# Sizing up minibinder mutations against a DUF4488 protein

The target is a DUF4488 domain-containing protein from Alteromonadales.

Target sequence: MNLIKGLCLTLALFVSNAIAHQYEGDWQFIKGEYKTPSGEILKADNATLVAIKTVKGDKFALNNMQQGEFLGYLAGKFTLDGDKYSEHIEQGTSNEHQGKVFTFKGWLETKQEHGQEVIYWHHKGMVNGTEETEVWRKLAR

Starting minibinder sequence: SEEEKELEKLFYESVRAFLDVKLEARTEPEEDRLEWLSKQAKKALGSVKDEEVKEKLRELFEEKKEKVRERG

Predicted structure:
Amino acid sequence: MNLIKGLCLTLALFVSNAIAHQYEGDWQFIKGEYKTPSGEILKADNATLVAIKTVKGDKFALNNMQQGEFLGYLAGKFTLDGDKYSEHIEQGTSNEHQGKVFTFKGWLETKQEHGQEVIYWHHKGMVNGTEETEVWRKLAR
Amino acid sequence: SEEEKELEKLFYESVRAFLDVKLEARTEPEEDRLEWLSKQAKKALGSVKDEEVKEKLRELFEEKKEKVRERG
Repeated sequence: MNLIKGLCLTLALFVSNAIAHQYEGDWQFIKGEYKTPSGEILKADNATLVAIKTVKGDKFALNNMQQGEFLGYLAGKFTLDGDKYSEHIEQGTSNEHQGKVFTFKGWLETKQEHGQEVIYWHHKGMVNGTEETEVWRKLAR
Repeated sequence: SEEEKELEKLFYESVRAFLDVKLEARTEPEEDRLEWLSKQAKKALGSVKDEEVKEKLRELFEEKKEKVRERG
């Protein structure tokens, strides 16, 4: 009898903290910098590229828009390990990346802008030999 | 499969977020904004297989079109 009561209390504590990890939500691409293997630096920002990444639990979806036109999407598993996260591509509008895993160092930055709290998601990692850094902004929803 | 359907549901959420960002930023006349929504709807619907997700997308785009019409 006491073991069951103790187990119920333990389960209630864990259930009440059911995980909303730090990257859950909708995120808008702000900017990126890409250093190719040859040393060339390419830049993109949200003046020309519109991308939304949605993360919920262990799943993500990314839609890619350019100049307001829908280009496609990728979706799959989202996993965390310390300060790193991985995107496991499982489906999308193209098979090009299916089965690939991309791993990045990620961190959040909270700023005050115009009296409002704004959360930025920074990522840094390697994609096909290119060093990428990106900044995403959390959308209110 | 159920996993494929769940990922298509998440794509739906990303499309909703995209529309909240991009539609609010558009300033062209009502008729052009409605045409743009119709174009995006075709692309989004063509990107998914599950009929339940397709219906959710149709409902989303109709909701956004109605909001455009209400603003004039």

None of these binders has been made or tested, so every structure and binding effect here is a prediction.

## 1. Ala44→Val

Problem: With Ala44→Val in helix 2, is the binder predicted to hold the target more firmly?

Solution: Yes, far more firmly. Alanine makes no lasting contact, while valine reaches the target's Phe70, probably filling a hydrophobic gap beside the ring. Binder Lys39 and Gln40 also gain contacts with target Glu69. This mutant becomes the parent sequence, the baseline for further mutations.

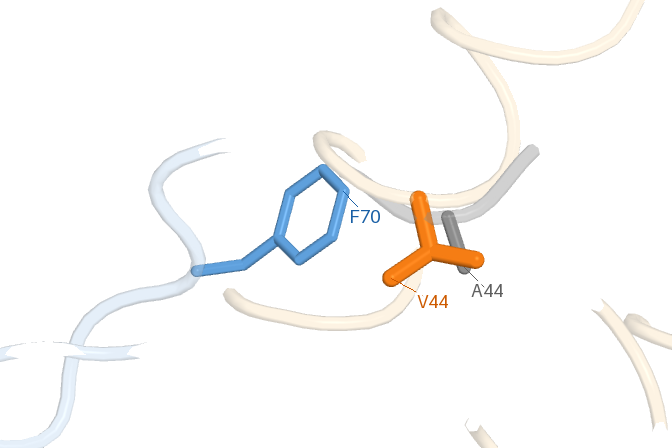
Ala44→Val beside target Phe70, with the old side chain in gray, the new one in orange and the target in blue. In every panel, a dashed line is a polar contact in that particular model; a bond that most other predictions lack is treated as absent in the text.

## 2. Ser14→Leu

Problem: What does Ser14→Leu in helix 1 do to the modelled strength of the complex?

Solution: It weakens it greatly. Serine sits in light contact with target Ile52, Thr54 and Asn63. The leucine mutant cannot be placed reliably on the target, perhaps because the larger side chain has no room. Ser14 stays.

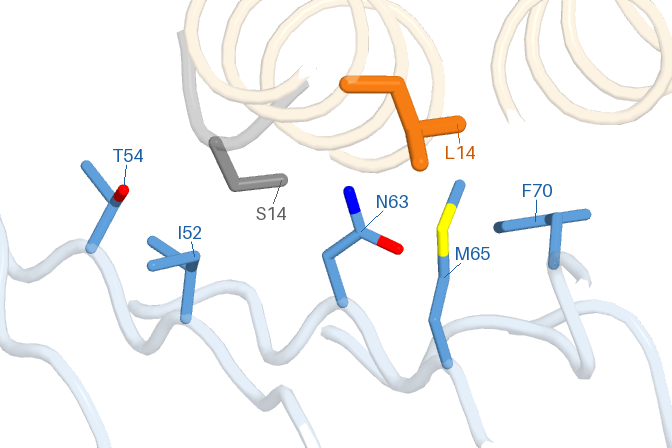
Ser14→Leu laid onto the parent's pose, near target Ile52, Thr54 and Asn63.

## 3. Leu10→Ser

Problem: What is the net predicted effect on binding when the parent sequence takes on Leu10→Ser?

Solution: A large net loss. From helix 1, leucine rests against target Thr54, Lys56, Lys59, Phe60 and Ala61. Serine only grazes this patch, so the likely cost is lost nonpolar packing, which even lysines offer along their carbon chains. Leu10 stays.

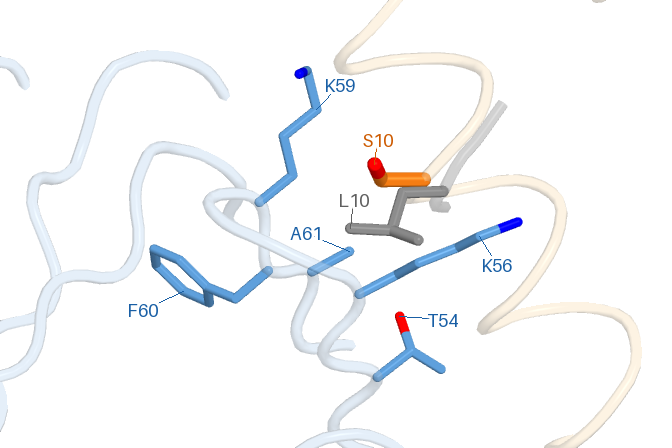
Leu10→Ser among target Thr54, Lys56, Lys59, Phe60 and Ala61.

## 4. Phe18→Gln

Problem: What's the computed binding outcome of Phe18→Gln in helix 1?

Solution: An improvement. Phenylalanine lies against target Val50, Ile52 and Met65. Glutamine keeps the last two contacts and adds hydrogen bonds to the backbone of target Val50 and Asn63, plus the Asn63 side chain. Its amide seems to satisfy polar groups that a phenyl ring cannot. Gln18 joins the parent sequence.

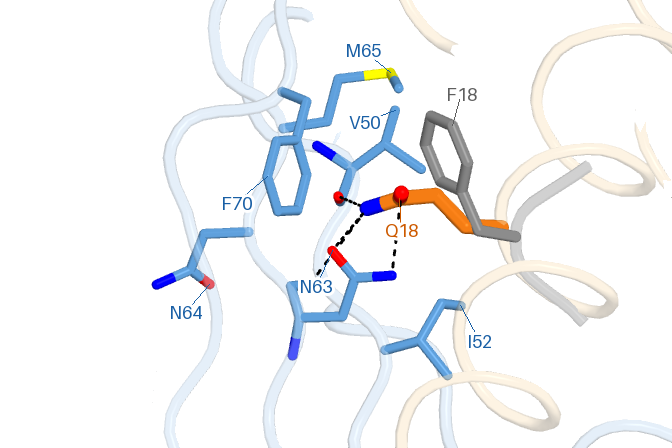
Phe18→Gln with target Val50, Ile52, Asn63 and Met65.

## 5. Phe11→Asp

Problem: Should we expect Phe11→Asp in helix 1 to leave binding intact, or change it?

Solution: Expect a change, much for the worse. Phenylalanine nestles against target Asn63, Phe70 and Tyr73, whereas the mutant has no dependable bound arrangement. A short, charged side chain is presumably a poor partner for two aromatic rings. Phe11 stays.

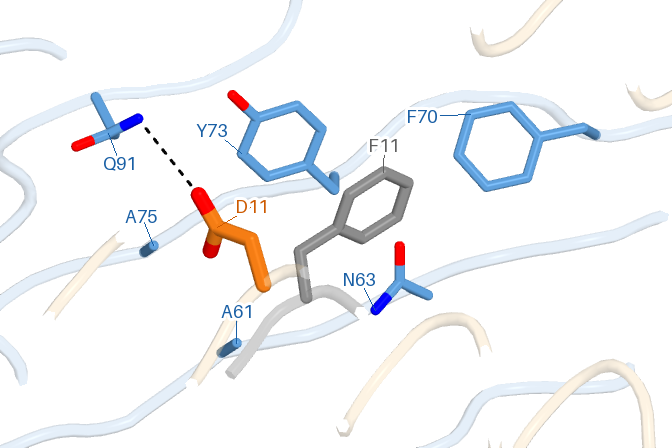
Phe11→Asp near target Asn63, Phe70 and Tyr73.

## 6. Leu7→Gln

Problem: Does Leu7→Gln in helix 1 give the binder a firmer predicted grip?

Solution: No, a looser one. Leucine covers target Lys59, Ala75, Gly76 and Gln91. Glutamine loses the Lys59 contact and forms hydrogen bonds to target Glu90 and Gln91, which apparently fail to repay the lost packing and the cost of taking an amide out of water. Leu7 stays.

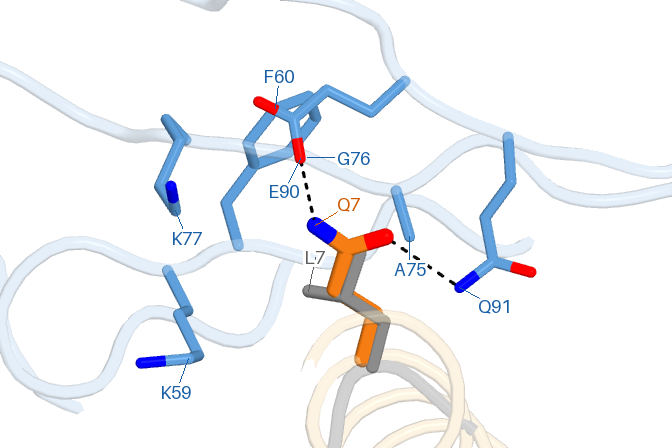
Leu7→Gln with target Lys59, Ala75, Gly76, Glu90 and Gln91.

## 7. Gln18→Glu

Problem: What does Gln18→Glu do to the computed strength of the complex?

Solution: It weakens it. Glutamate has a similar shape and still bonds to target Asn63, but the hydrogen bonds to the Val50 and Asn63 backbone disappear. A likely reason is that a carboxylate, unlike an amide, has no hydrogen to donate. Gln18 stays.

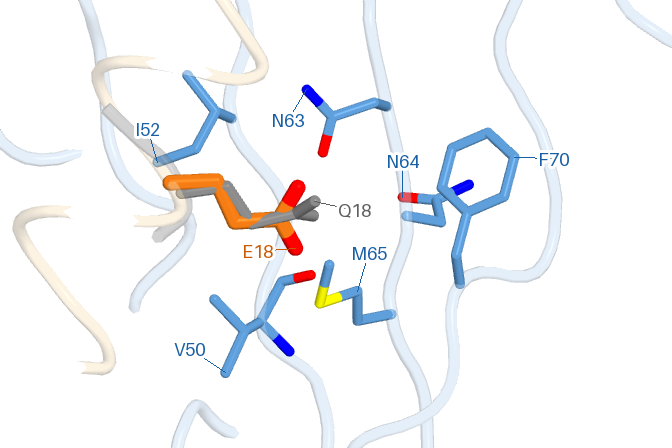
Gln18→Glu beside target Val50, Ile52, Asn63 and Met65.

## 8. Gln18→His

Problem: What net effect on binding is predicted for Gln18→His?

Solution: A net loss. Histidine fits against target Val50, Ile52 and Met65 and bonds to Asn63, yet it too misses both backbone hydrogen bonds. Its ring can donate, so the geometry of glutamine's amide probably matters as well. The parent sequence keeps Gln18.

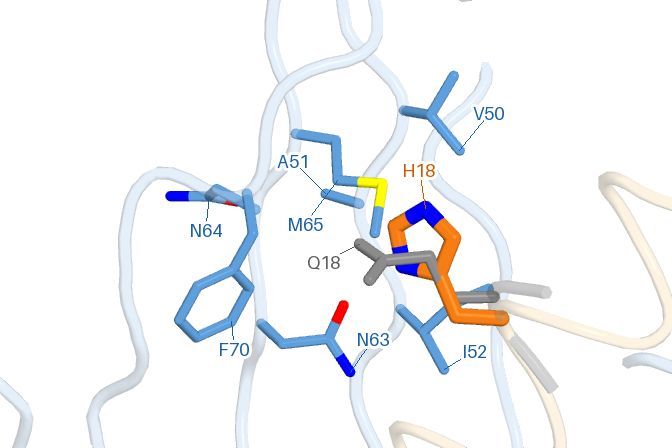
Gln18→His among target Val50, Ile52, Asn63 and Met65.

## 9. Lys22→Ser

Problem: What's the modelled binding outcome of Lys22→Ser in helix 1?

Solution: An improvement. Lysine leans on target Met65, while serine only brushes it and Val50. Meanwhile binder Gln40 gains contact with Met65 and a hydrogen bond to the backbone of target Gly68. Trimming the lysine may give Gln40 room to settle. Ser22 is carried forward.

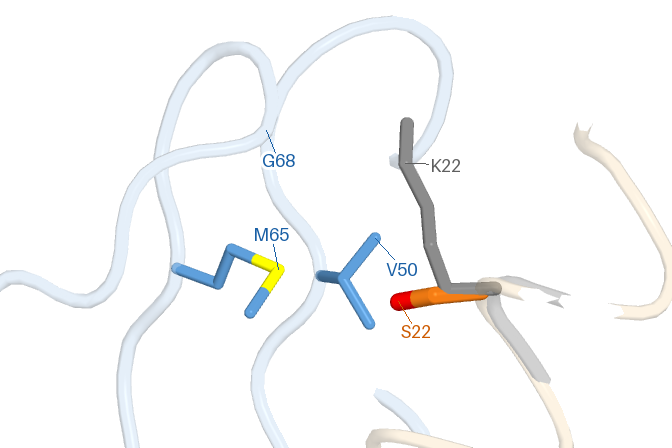
Lys22→Ser near target Val50, Met65 and Gly68.

## 10. Glu8→Asn

Problem: Is Glu8→Asn in helix 1 expected to preserve binding, or change it?

Solution: Change it, for the worse. Glutamate just skims target Tyr73 and Gln91. Asparagine forms a hydrogen bond to Gln91, but binder Glu4 loses its own backbone hydrogen bond and packing there, and binder Leu10 loses its packing against target Thr54. Those losses may outweigh the new bond. Glu8 stays.

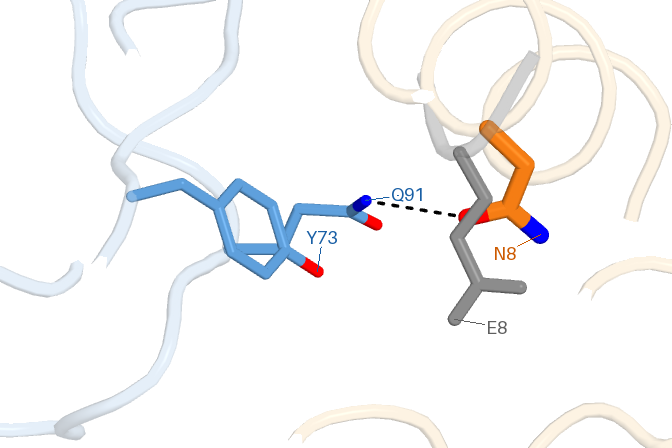
Glu8→Asn with target Tyr73 and Gln91.

## 11. Ser47→Thr

Problem: With Ser47→Thr in helix 2, is the binder predicted to hold on more firmly?

Solution: No, about as firmly as before. Both side chains sit against target Phe70 and Tyr73. Threonine adds a hydrogen bond to target Thr93, in a loop, which may simply replace a bond to water. Ser47 stays.

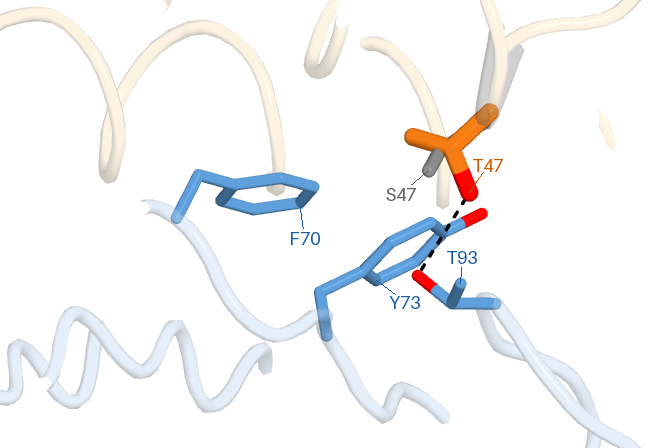
Ser47→Thr beside target Phe70, Tyr73 and Thr93.

## 12. Glu3→Asp

Problem: What does Glu3→Asp, near the start of helix 1, do to the predicted strength of the complex?

Solution: Nothing notable. Glutamate forms a salt bridge with target Lys77 but also lies near the negatively charged target Glu90. The shorter aspartate engages neither, so losing the attraction and the repulsion together may cancel out. Glu3 stays.

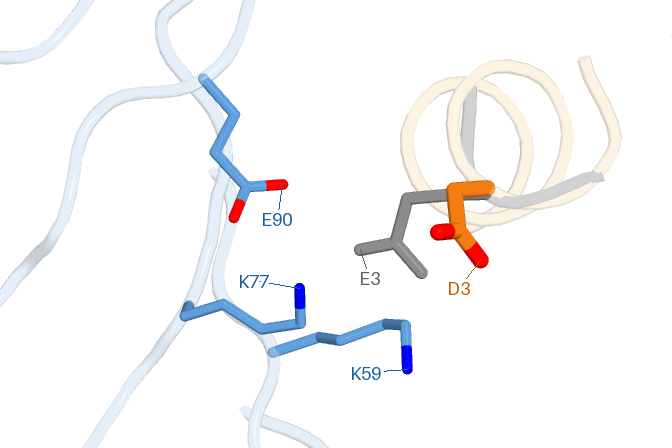
Glu3→Asp near target Lys59, Lys77 and Glu90.

## 13. Gln40→Met

Problem: What is the net computed effect on binding of Gln40→Met in helix 2?

Solution: Essentially none. Glutamine hydrogen-bonds to target Glu69 and the backbone of Gly68 and Phe70. Methionine gives up those bonds, keeps contact with target Met65 and settles against Phe70, so nonpolar packing appears to compensate. Gln40 stays.

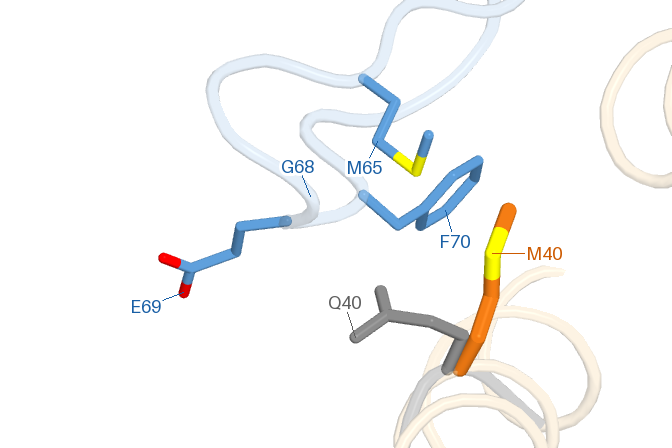
Gln40→Met with target Met65, Gly68, Glu69 and Phe70.

## 14. Glu13→Arg

Problem: What's the predicted binding outcome of Glu13→Arg in helix 1?

Solution: No meaningful shift. Glutamate hardly reaches target Asp26 and Thr54, whereas arginine lies against both and forms a salt bridge with Asp26. The contacts don't explain why this brings no benefit. Glu13 stays.

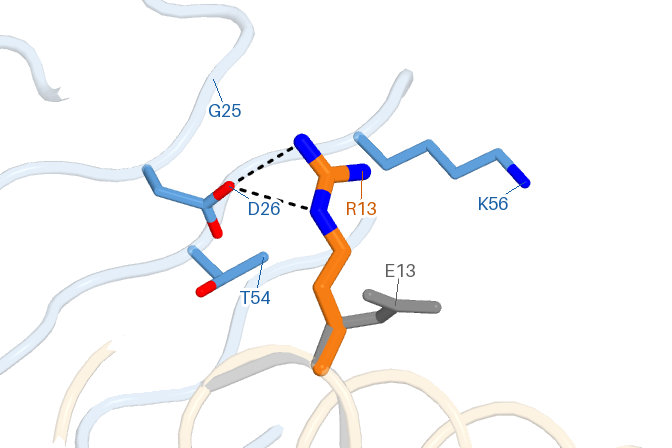
Glu13→Arg beside target Asp26, Thr54 and Lys56.

## 15. Glu3→Pro

Problem: Should we expect Glu3→Pro to leave binding intact, or change it?

Solution: Expect it to stay intact. Like aspartate, proline makes no lasting contact, dropping both the bridge to target Lys77 and the repulsion from Glu90. Proline often breaks helices, but is probably tolerated here because it falls in the first turn. The parent sequence keeps Glu3.

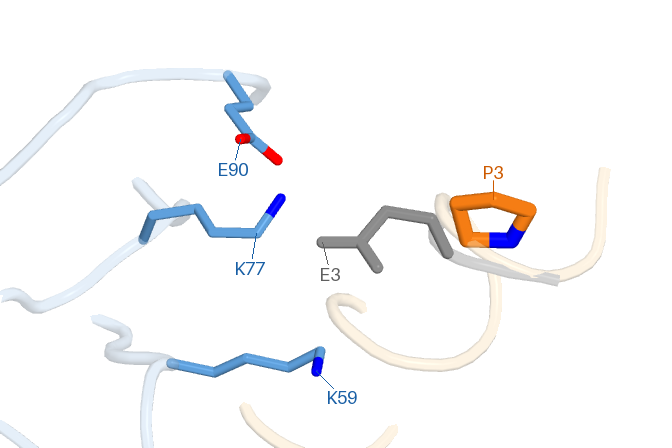
Glu3→Pro with target Lys59, Lys77 and Glu90.

## 16. Glu13→Leu

Problem: Does Glu13→Leu tighten the binder's modelled hold on the target?

Solution: No, it stays about the same. Leucine, like glutamate, makes only glancing contact with target Asp26 and Thr54. Negative, positive and nonpolar residues all fare alike, suggesting that this position contributes little. Glu13 remains.

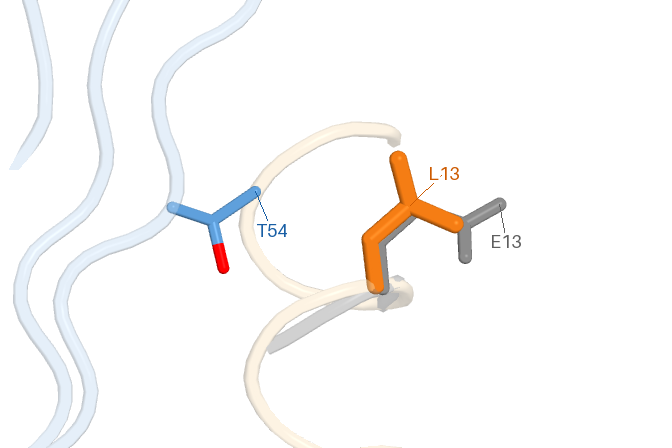
Glu13→Leu next to target Thr54.

## What this target wants from a binder

The best design in the series carries Phe18→Gln + Lys22→Ser + Ala44→Val and is predicted to bind far better than the starting sequence.

Final sequence: SEEEKELEKLFYESVRAQLDVSLEARTEPEEDRLEWLSKQAKKVLGSVKDEEVKEKLRELFEEKKEKVRERG

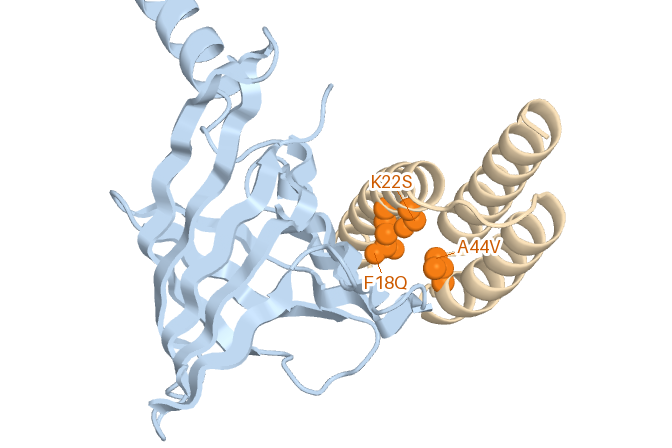
The whole final complex, with the target in pale blue, the binder in pale orange and the side chains that differ from the start as orange spheres.

The predictions favor hydrophobic anchors laid across the target's strands. On binder helix 1 these are Leu7, Leu10 and Phe11, with the polar replacements tried at 10 and 11 especially costly. On helix 2, Val44 does far better than alanine beside target Phe70.

Around those anchors, size and geometry seem decisive. Binder position 18 favors glutamine, the only residue tried there that hydrogen-bonds to the backbone of target Val50 and Asn63. Serine is preferred over leucine at binder position 14 and over lysine at 22. Binder positions 3, 13, 40 and 47 tolerate the substitutions tried.

The predictions argue against making the anchors polar, crowding position 14 or giving up the amide at 18. They also caution against chasing polar contacts for their own sake: new hydrogen bonds from binder positions 7 and 8 come with weaker predicted binding, while an extra one at 47 or a salt bridge at 13 changes little.